Interface mutations in a minibinder against NrdR

A phenylalanine near the C-terminus of NrdR, a transcriptional repressor from Escherichia fergusonii, lies where the first and third helices of a 77-residue minibinder converge on the target. All structures and outcomes described here come from computation, and none has been checked by experiment.

Target sequence: MHCPFCFAVDTKVIDSRLVGEGSSVRRRRQCLVCNERFTTFEVAELVMPRVVKSNDVREPFNEEKLRSGMLRALEKRPVSSDDVEMAISHIKSQLRATGEREVPSKMIGNLVMEQLKKLDKVAYIRFASVYRSFEDIKEFGEEIARLED

Starting binder sequence: SDAYKRALFLLFFDIVAENVDSMSPKSRRKMERLLRKGYRGLREGAPIKDLEKLFRKAERVKKKAFSKYMNPDADDD

The predicted pose of the binder on its target:
Amino acid sequence: MHCPFCFAVDTKVIDSRLVGEGSSVRRRRQCLVCNERFTTFEVAELVMPRVVKSNDVREPFNEEKLRSGMLRALEKRPVSSDDVEMAISHIKSQLRATGEREVPSKMIGNLVMEQLKKLDKVAYIRFASVYRSFEDIKEFGEEIARLED
Amino acid sequence: SDAYKRALFLLFFDIVAENVDSMSPKSRRKMERLLRKGYRGLREGAPIKDLEKLFRKAERVKKKAFSKYMNPDADDD
């Protein structure tokens, strides 16, 4: 890490400790050139990745678009709003866990289908019917068969 | 078996019918015509090949009609 005072290329760590109930690492550093001491904090980056669409357009992650799509698939289904919010939170956690700054929109569609499969089979089929195209009734039947696993 | 395929056609048409209100007026009218033909065909014992043609037509309308609202790849306009 560069020195913030004289911009020397490297500094040495003289102490490291877990702080904030283990949520960050506090380090004392000393510059080998100017001898200044300073403190750094190392924390997890908890930002949502950007979405790369199939046409290579990047857009911010849009939670309301995600919620709207799921609620449309779950229309008139016996699924509580608490369960929907938990599913959204799980999708967001999975996206953050990739550690990537960008994710393909296809990944989001797949994560939504996995959550809908757990929440309601009819909603899963509604969403999959939009997200996937079936060439014949046999392919549709194979998708139905996957629900019985 | 033909009976199993007919059950799948019925399930598919029922799912699509539950979602026509989410379509544009133009797509909804086209889908409603296809659904009427599909239900009539099932009631009257139409050949599987004819039901498959209706299925493929409905798939094309469905893909166009739903891609805007349910597809995470769709534009927000």

That phenylalanine, target F140, forms a nonpolar patch with I137 and I144. Binder helix 3 continues past target V130 and R72, ending in an acidic loop beside target K53 and K65.

The first mutant, K62Y/Y69D/P72F, is predicted to enhance affinity over the start. In helix 3, Y62 trades the lysine's hydrogen bond to the target S129 backbone for packing against R126, S129 and V130, while D69 adds a salt bridge to target R72. In the loop, P72 touched target Y131 and made a backbone hydrogen bond to K65; F72 instead lies among K65, L66, I108, G109, V112 and F127. This largely nonpolar pocket plausibly suits a phenyl ring, although the contributions cannot be separated. All three mutations are carried forward.

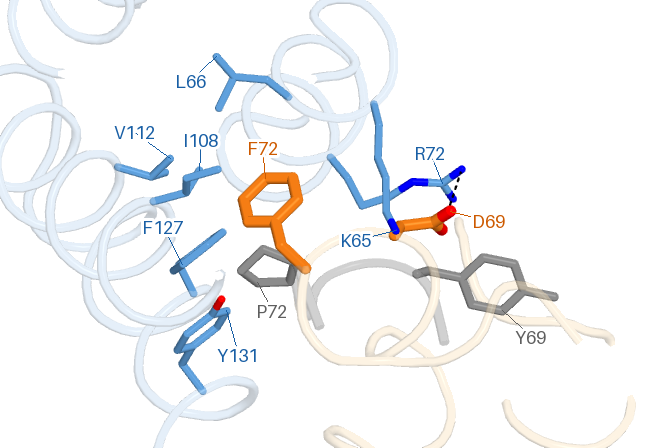
P72F and Y69D, with old side chains gray, new ones orange and target residues, including K65, R72 and F127, blue. In every panel, a dashed line is a polar contact in that particular model; the text goes by what most predictions agree on, which may be fewer bonds.

Assessed in the model, E59V outperforms the best design so far and is kept. The helix 3 glutamate only grazed target S129, R132, S133 and F134, and valine merely brushes S129 and F134. Hydrogen bonds appear elsewhere, to target S68 and K65, but the local contacts do not explain the gain.

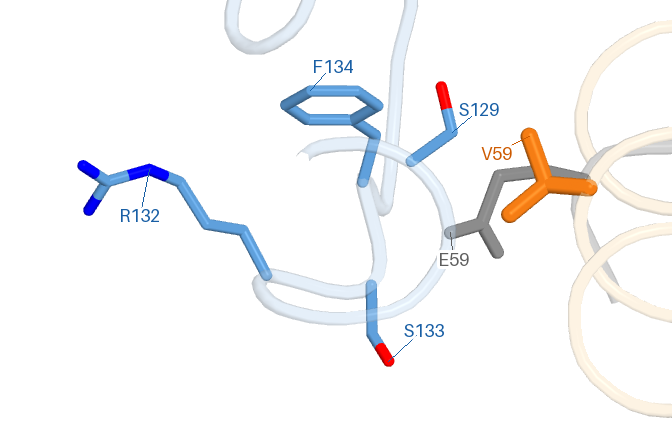
E59V beside target S129, R132, S133 and F134.

Against the target, F9L/Y62Q/K63R is predicted to perform worse than the best design so far. Binder L9 retains the contact with target I137, and R63 retains those with V130 and S133. Q62, however, scarcely reaches target R126, S129 and V130, so the loss of the tyrosine's packing is a likely, though not isolated, cause.

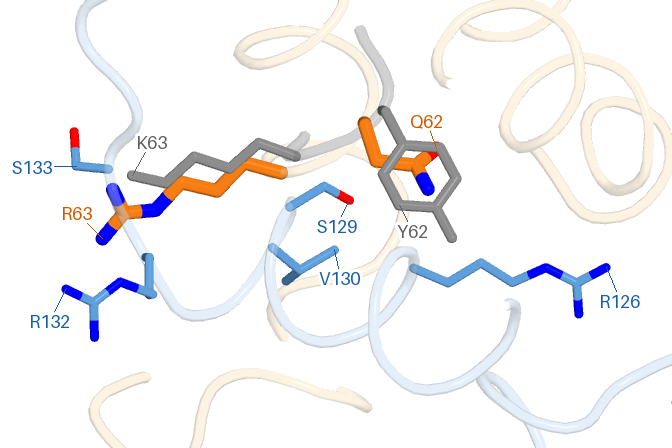
K63R and Y62Q with target R126, S129, V130 and S133.

With F12M, the modelled interaction is essentially undisturbed. Methionine in helix 1 rests against target F140 as the phenylalanine did, suggesting that this contact does not require a ring. The binder keeps F12.

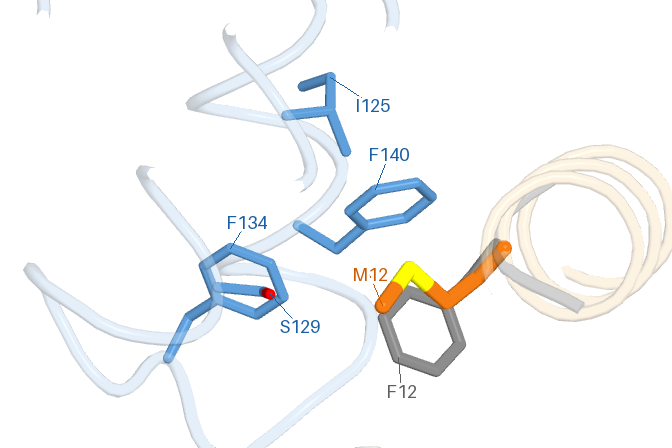
F12M near target I125, F134 and F140.

Mutant Y4K/Y62F/D69Y is predicted to lower affinity. Binder position 4 loses a marginal contact with target G141, and F62 lacks the tyrosine's contact with target V130. Y69 lies against target S68 and R72 and gains a backbone hydrogen bond with G69, but gives up the aspartate's salt bridge to R72 and hydrogen bond to S68. Either helix 3 mutation could account for the decline.

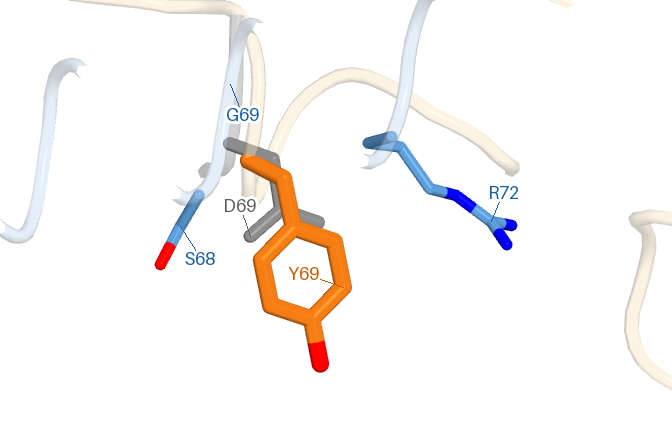
D69Y with target S68, G69 and R72.

On computed assessment, L11V performs like the best design so far and is not adopted. The shorter helix 1 side chain still meets target F140 but no longer reaches I144, a contact that appears dispensable.

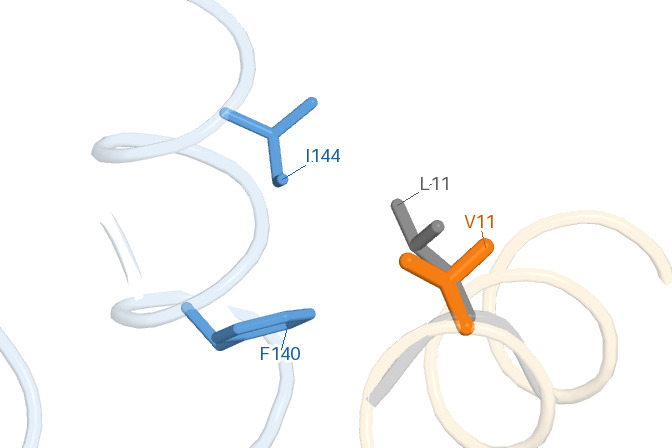
L11V beside target F140 and I144.

Against the target, L11Y is expected to perform on par with the best design so far. Tyrosine preserves the leucine's contacts with target F140 and I144 and adds I125. The position seems to accept extra bulk without rewarding it, and L11 stays.

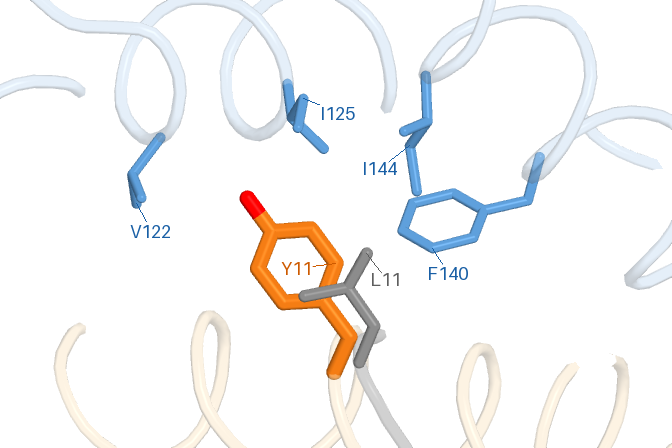
L11Y among target V122, I125, F140 and I144.

F9I leaves the predicted interaction about the same. Both helix 1 side chains touch target I137, so a branched aliphatic group can apparently stand in for the ring. F9 is retained.

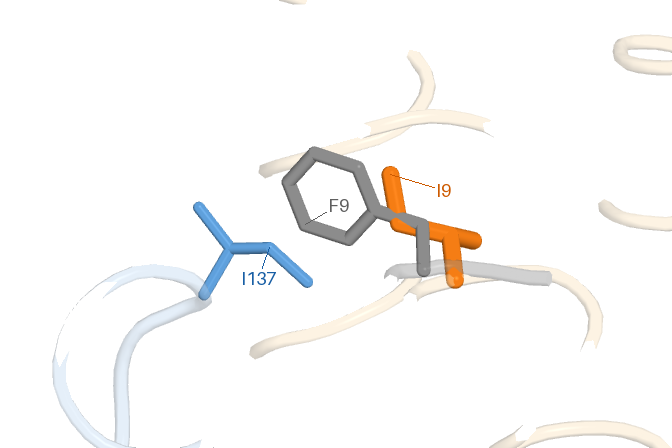
F9I next to target I137.

Mutant M70V is classed by the model as affinity-lowering. At the end of helix 3, methionine spanned target R72, A73, F127 and V130. Valine keeps F127 and V130 and meets G69, but loses R72 and A73, while binder D69 also stops packing against R72. A long, flexible side chain probably covers this surface better than a short, branched one.

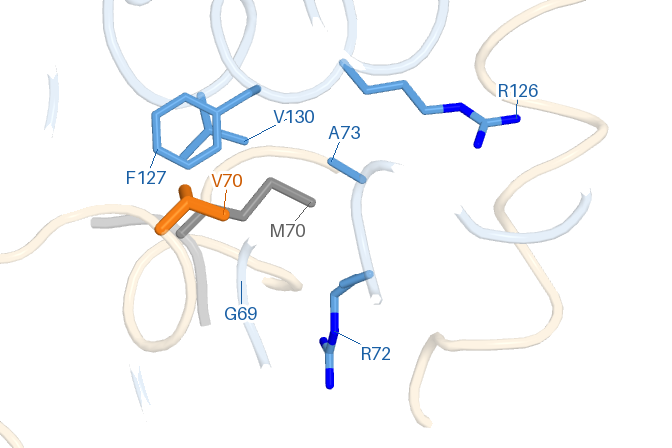
M70V with target G69, R72, A73, F127 and V130.

Assessed together, E52Y, F55Y and D73W are predicted to underperform the best design so far. In helix 3, Y52 hydrogen bonds to the backbone of target E135 in place of I137, and Y55 bonds to the backbone of target F134 but loses D136 and F140. In the loop, W73 exchanges the aspartate's hydrogen bonds to target S54 for broad packing that includes V51, F61 and I108. The added surface apparently fails to offset the losses, though no single mutation can be blamed.

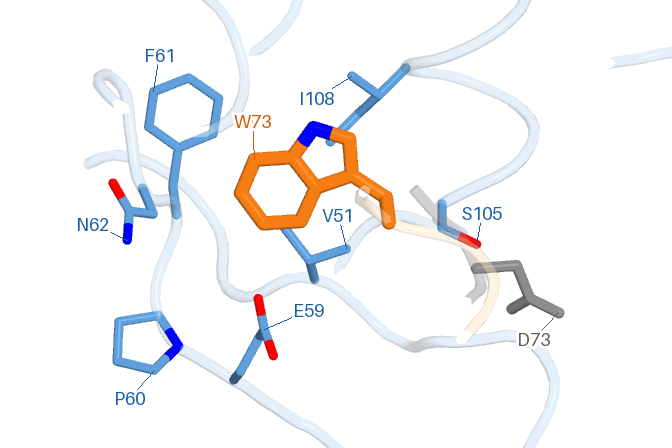
D73W among target V51, E59, F61, S105 and I108.

Against the target, D73T fares worse in the model than the best design so far. Aspartate hydrogen bonded to target S105 and to both the side chain and backbone of S54, whereas threonine bonds to K53 and Y131. A compact carboxylate may be better suited to accepting hydrogen bonds from these serines.

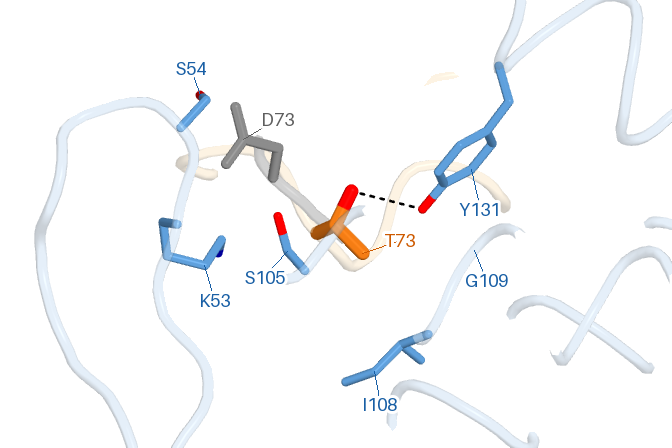
D73T with target K53, S54, S105 and Y131.

Due to F12M/E52D/D69E, the predicted interaction is slightly undermined. Binder M12 touches target F134 as well as F140, and E69 preserves the salt bridge to target R72 but not the hydrogen bond to S68. D52 still bonds to the target I137 backbone but no longer packs against that residue. Since F12M alone is neutral, the altered lengths of the acidic side chains may explain the small cost.

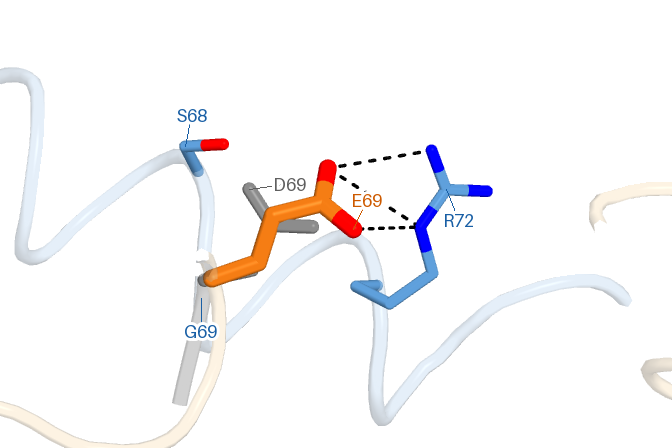
D69E beside target S68, G69 and R72.

Mutant Y62F is predicted to reduce affinity. The ring remains against target R126 and S129, but without the hydroxyl it loses V130. This isolates one mutation of the earlier Y4K/Y62F/D69Y mutant and suggests that the full reach of tyrosine matters, beyond aromatic character alone.

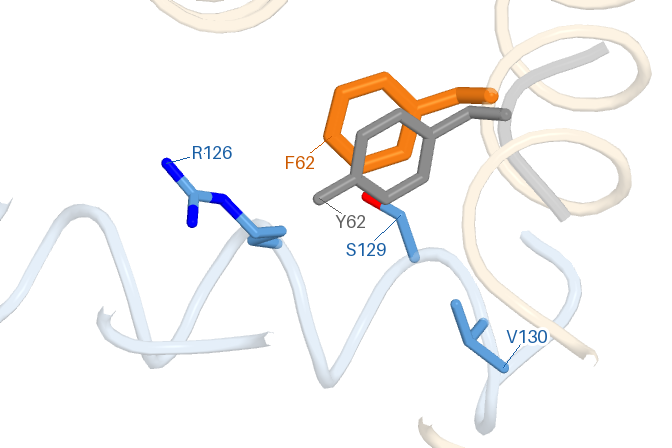
Y62F with target R126, S129 and V130.

Assessed computationally, F55L falls far below the best design so far. Phenylalanine in helix 3 contacted target F134, D136, I137 and F140, whereas leucine reaches only F134 and D136. The large penalty suggests that the ring anchors the helix in the nonpolar patch, consistent with the loss of F140 in the mutant containing F55Y.

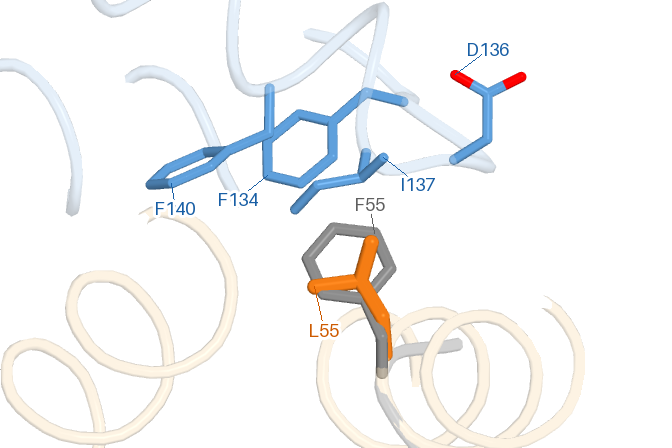
F55L among target F134, D136, I137 and F140.

Against the target, F55L/R56E/Y62S is predicted to perform far worse than the best design so far. Here L55 loses target F134 and F140. E56 largely withdraws from target E135, where arginine had rested, possibly through charge repulsion, and S62 replaces the tyrosine's packing with a hydrogen bond to target S129. F55L alone carries a large penalty, so the cost of the other mutations is uncertain.

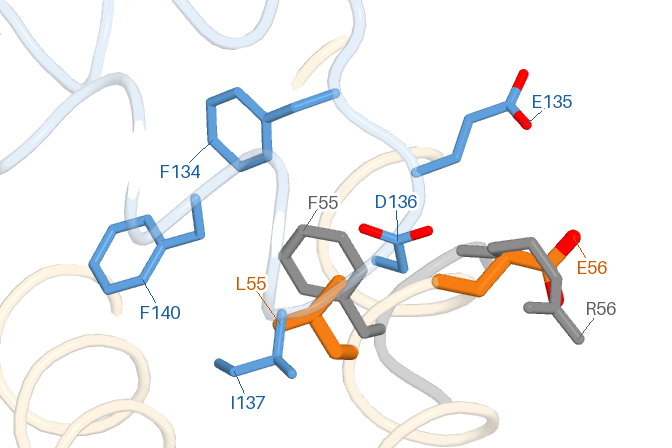
F55L and R56E with target F134, E135, I137 and F140.

Due to N19Q, the modelled interaction is reinforced, and the mutation is carried forward. Asparagine in helix 1 hydrogen bonded to target E75 and lay against R126. Glutamine keeps these contacts, packs against E75 and adds hydrogen bonds to R126 and the R72 backbone. Its extra methylene probably brings the amide within range of these polar partners.

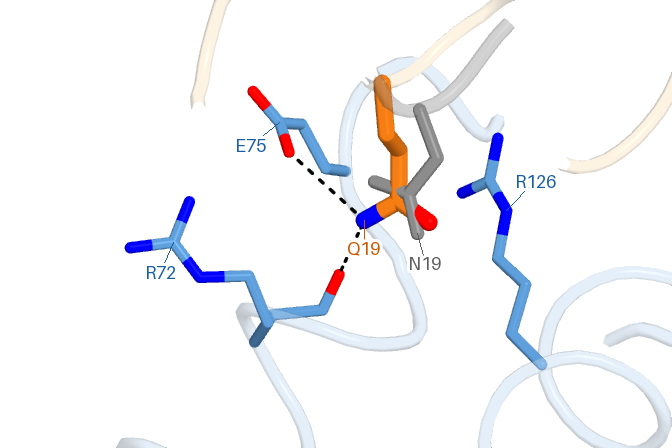
N19Q with target R72, E75 and R126.

Mutant D75W is computed to be affinity-lowering. The loop aspartate hydrogen bonded to target N55, whereas tryptophan lies against F61, K65, L66 and I108, with backbone hydrogen bonds to S105 and K106. The binder shifts position, and its I15 loses target V122 and R126. The indole may compete for the pocket used by binder F72 and pull the interface out of register.

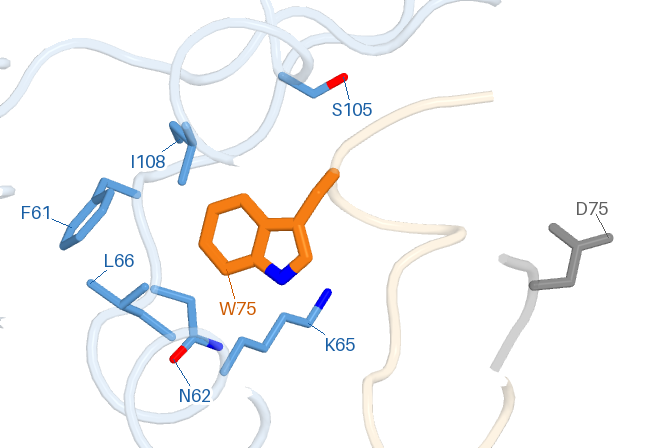
D75W near target F61, K65, L66 and I108, with the old binder superimposed on the new pose.

The best design overall carries N19Q, E59V, K62Y, Y69D and P72F. It is predicted to be far better than the start, and its interface is modelled with confidence.

Final binder sequence: SDAYKRALFLLFFDIVAEQVDSMSPKSRRKMERLLRKGYRGLREGAPIKDLEKLFRKAVRVYKKAFSKDMNFDADDD

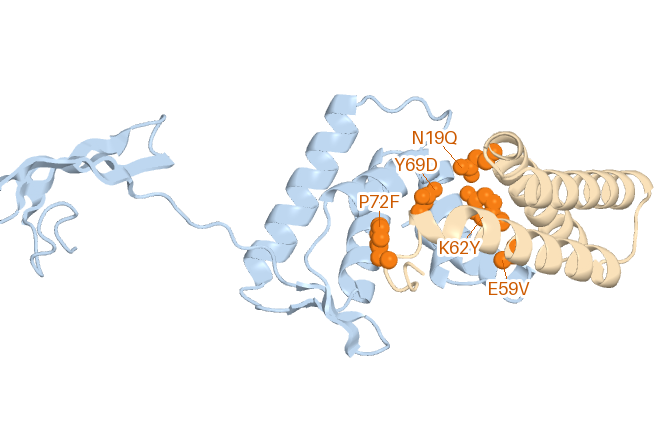
The final complex, with the target pale blue, the binder pale orange and side chains that differ from the start as orange spheres.

The predictions favor a binder with phenylalanine at position 55 against target I137 and F140, tyrosine at 62 across target R126, S129 and V130, and methionine at 70 reaching target R72 and A73. Among polar contacts, they favor glutamine at 19 between target E75 and R126, and aspartate at 73 beside target S54 and S105. Phenylalanine at 72 and aspartate at 69 suit their surroundings but are supported only as part of a combination, and valine at 59 helps for unclear reasons. Binder positions 9, 11 and 12 tolerate the other hydrophobic or aromatic residues tried. The predictions disfavor smaller side chains at 55, 62 and 70, and giving up the hydrogen bonds of the loop aspartates for bulky aromatic packing.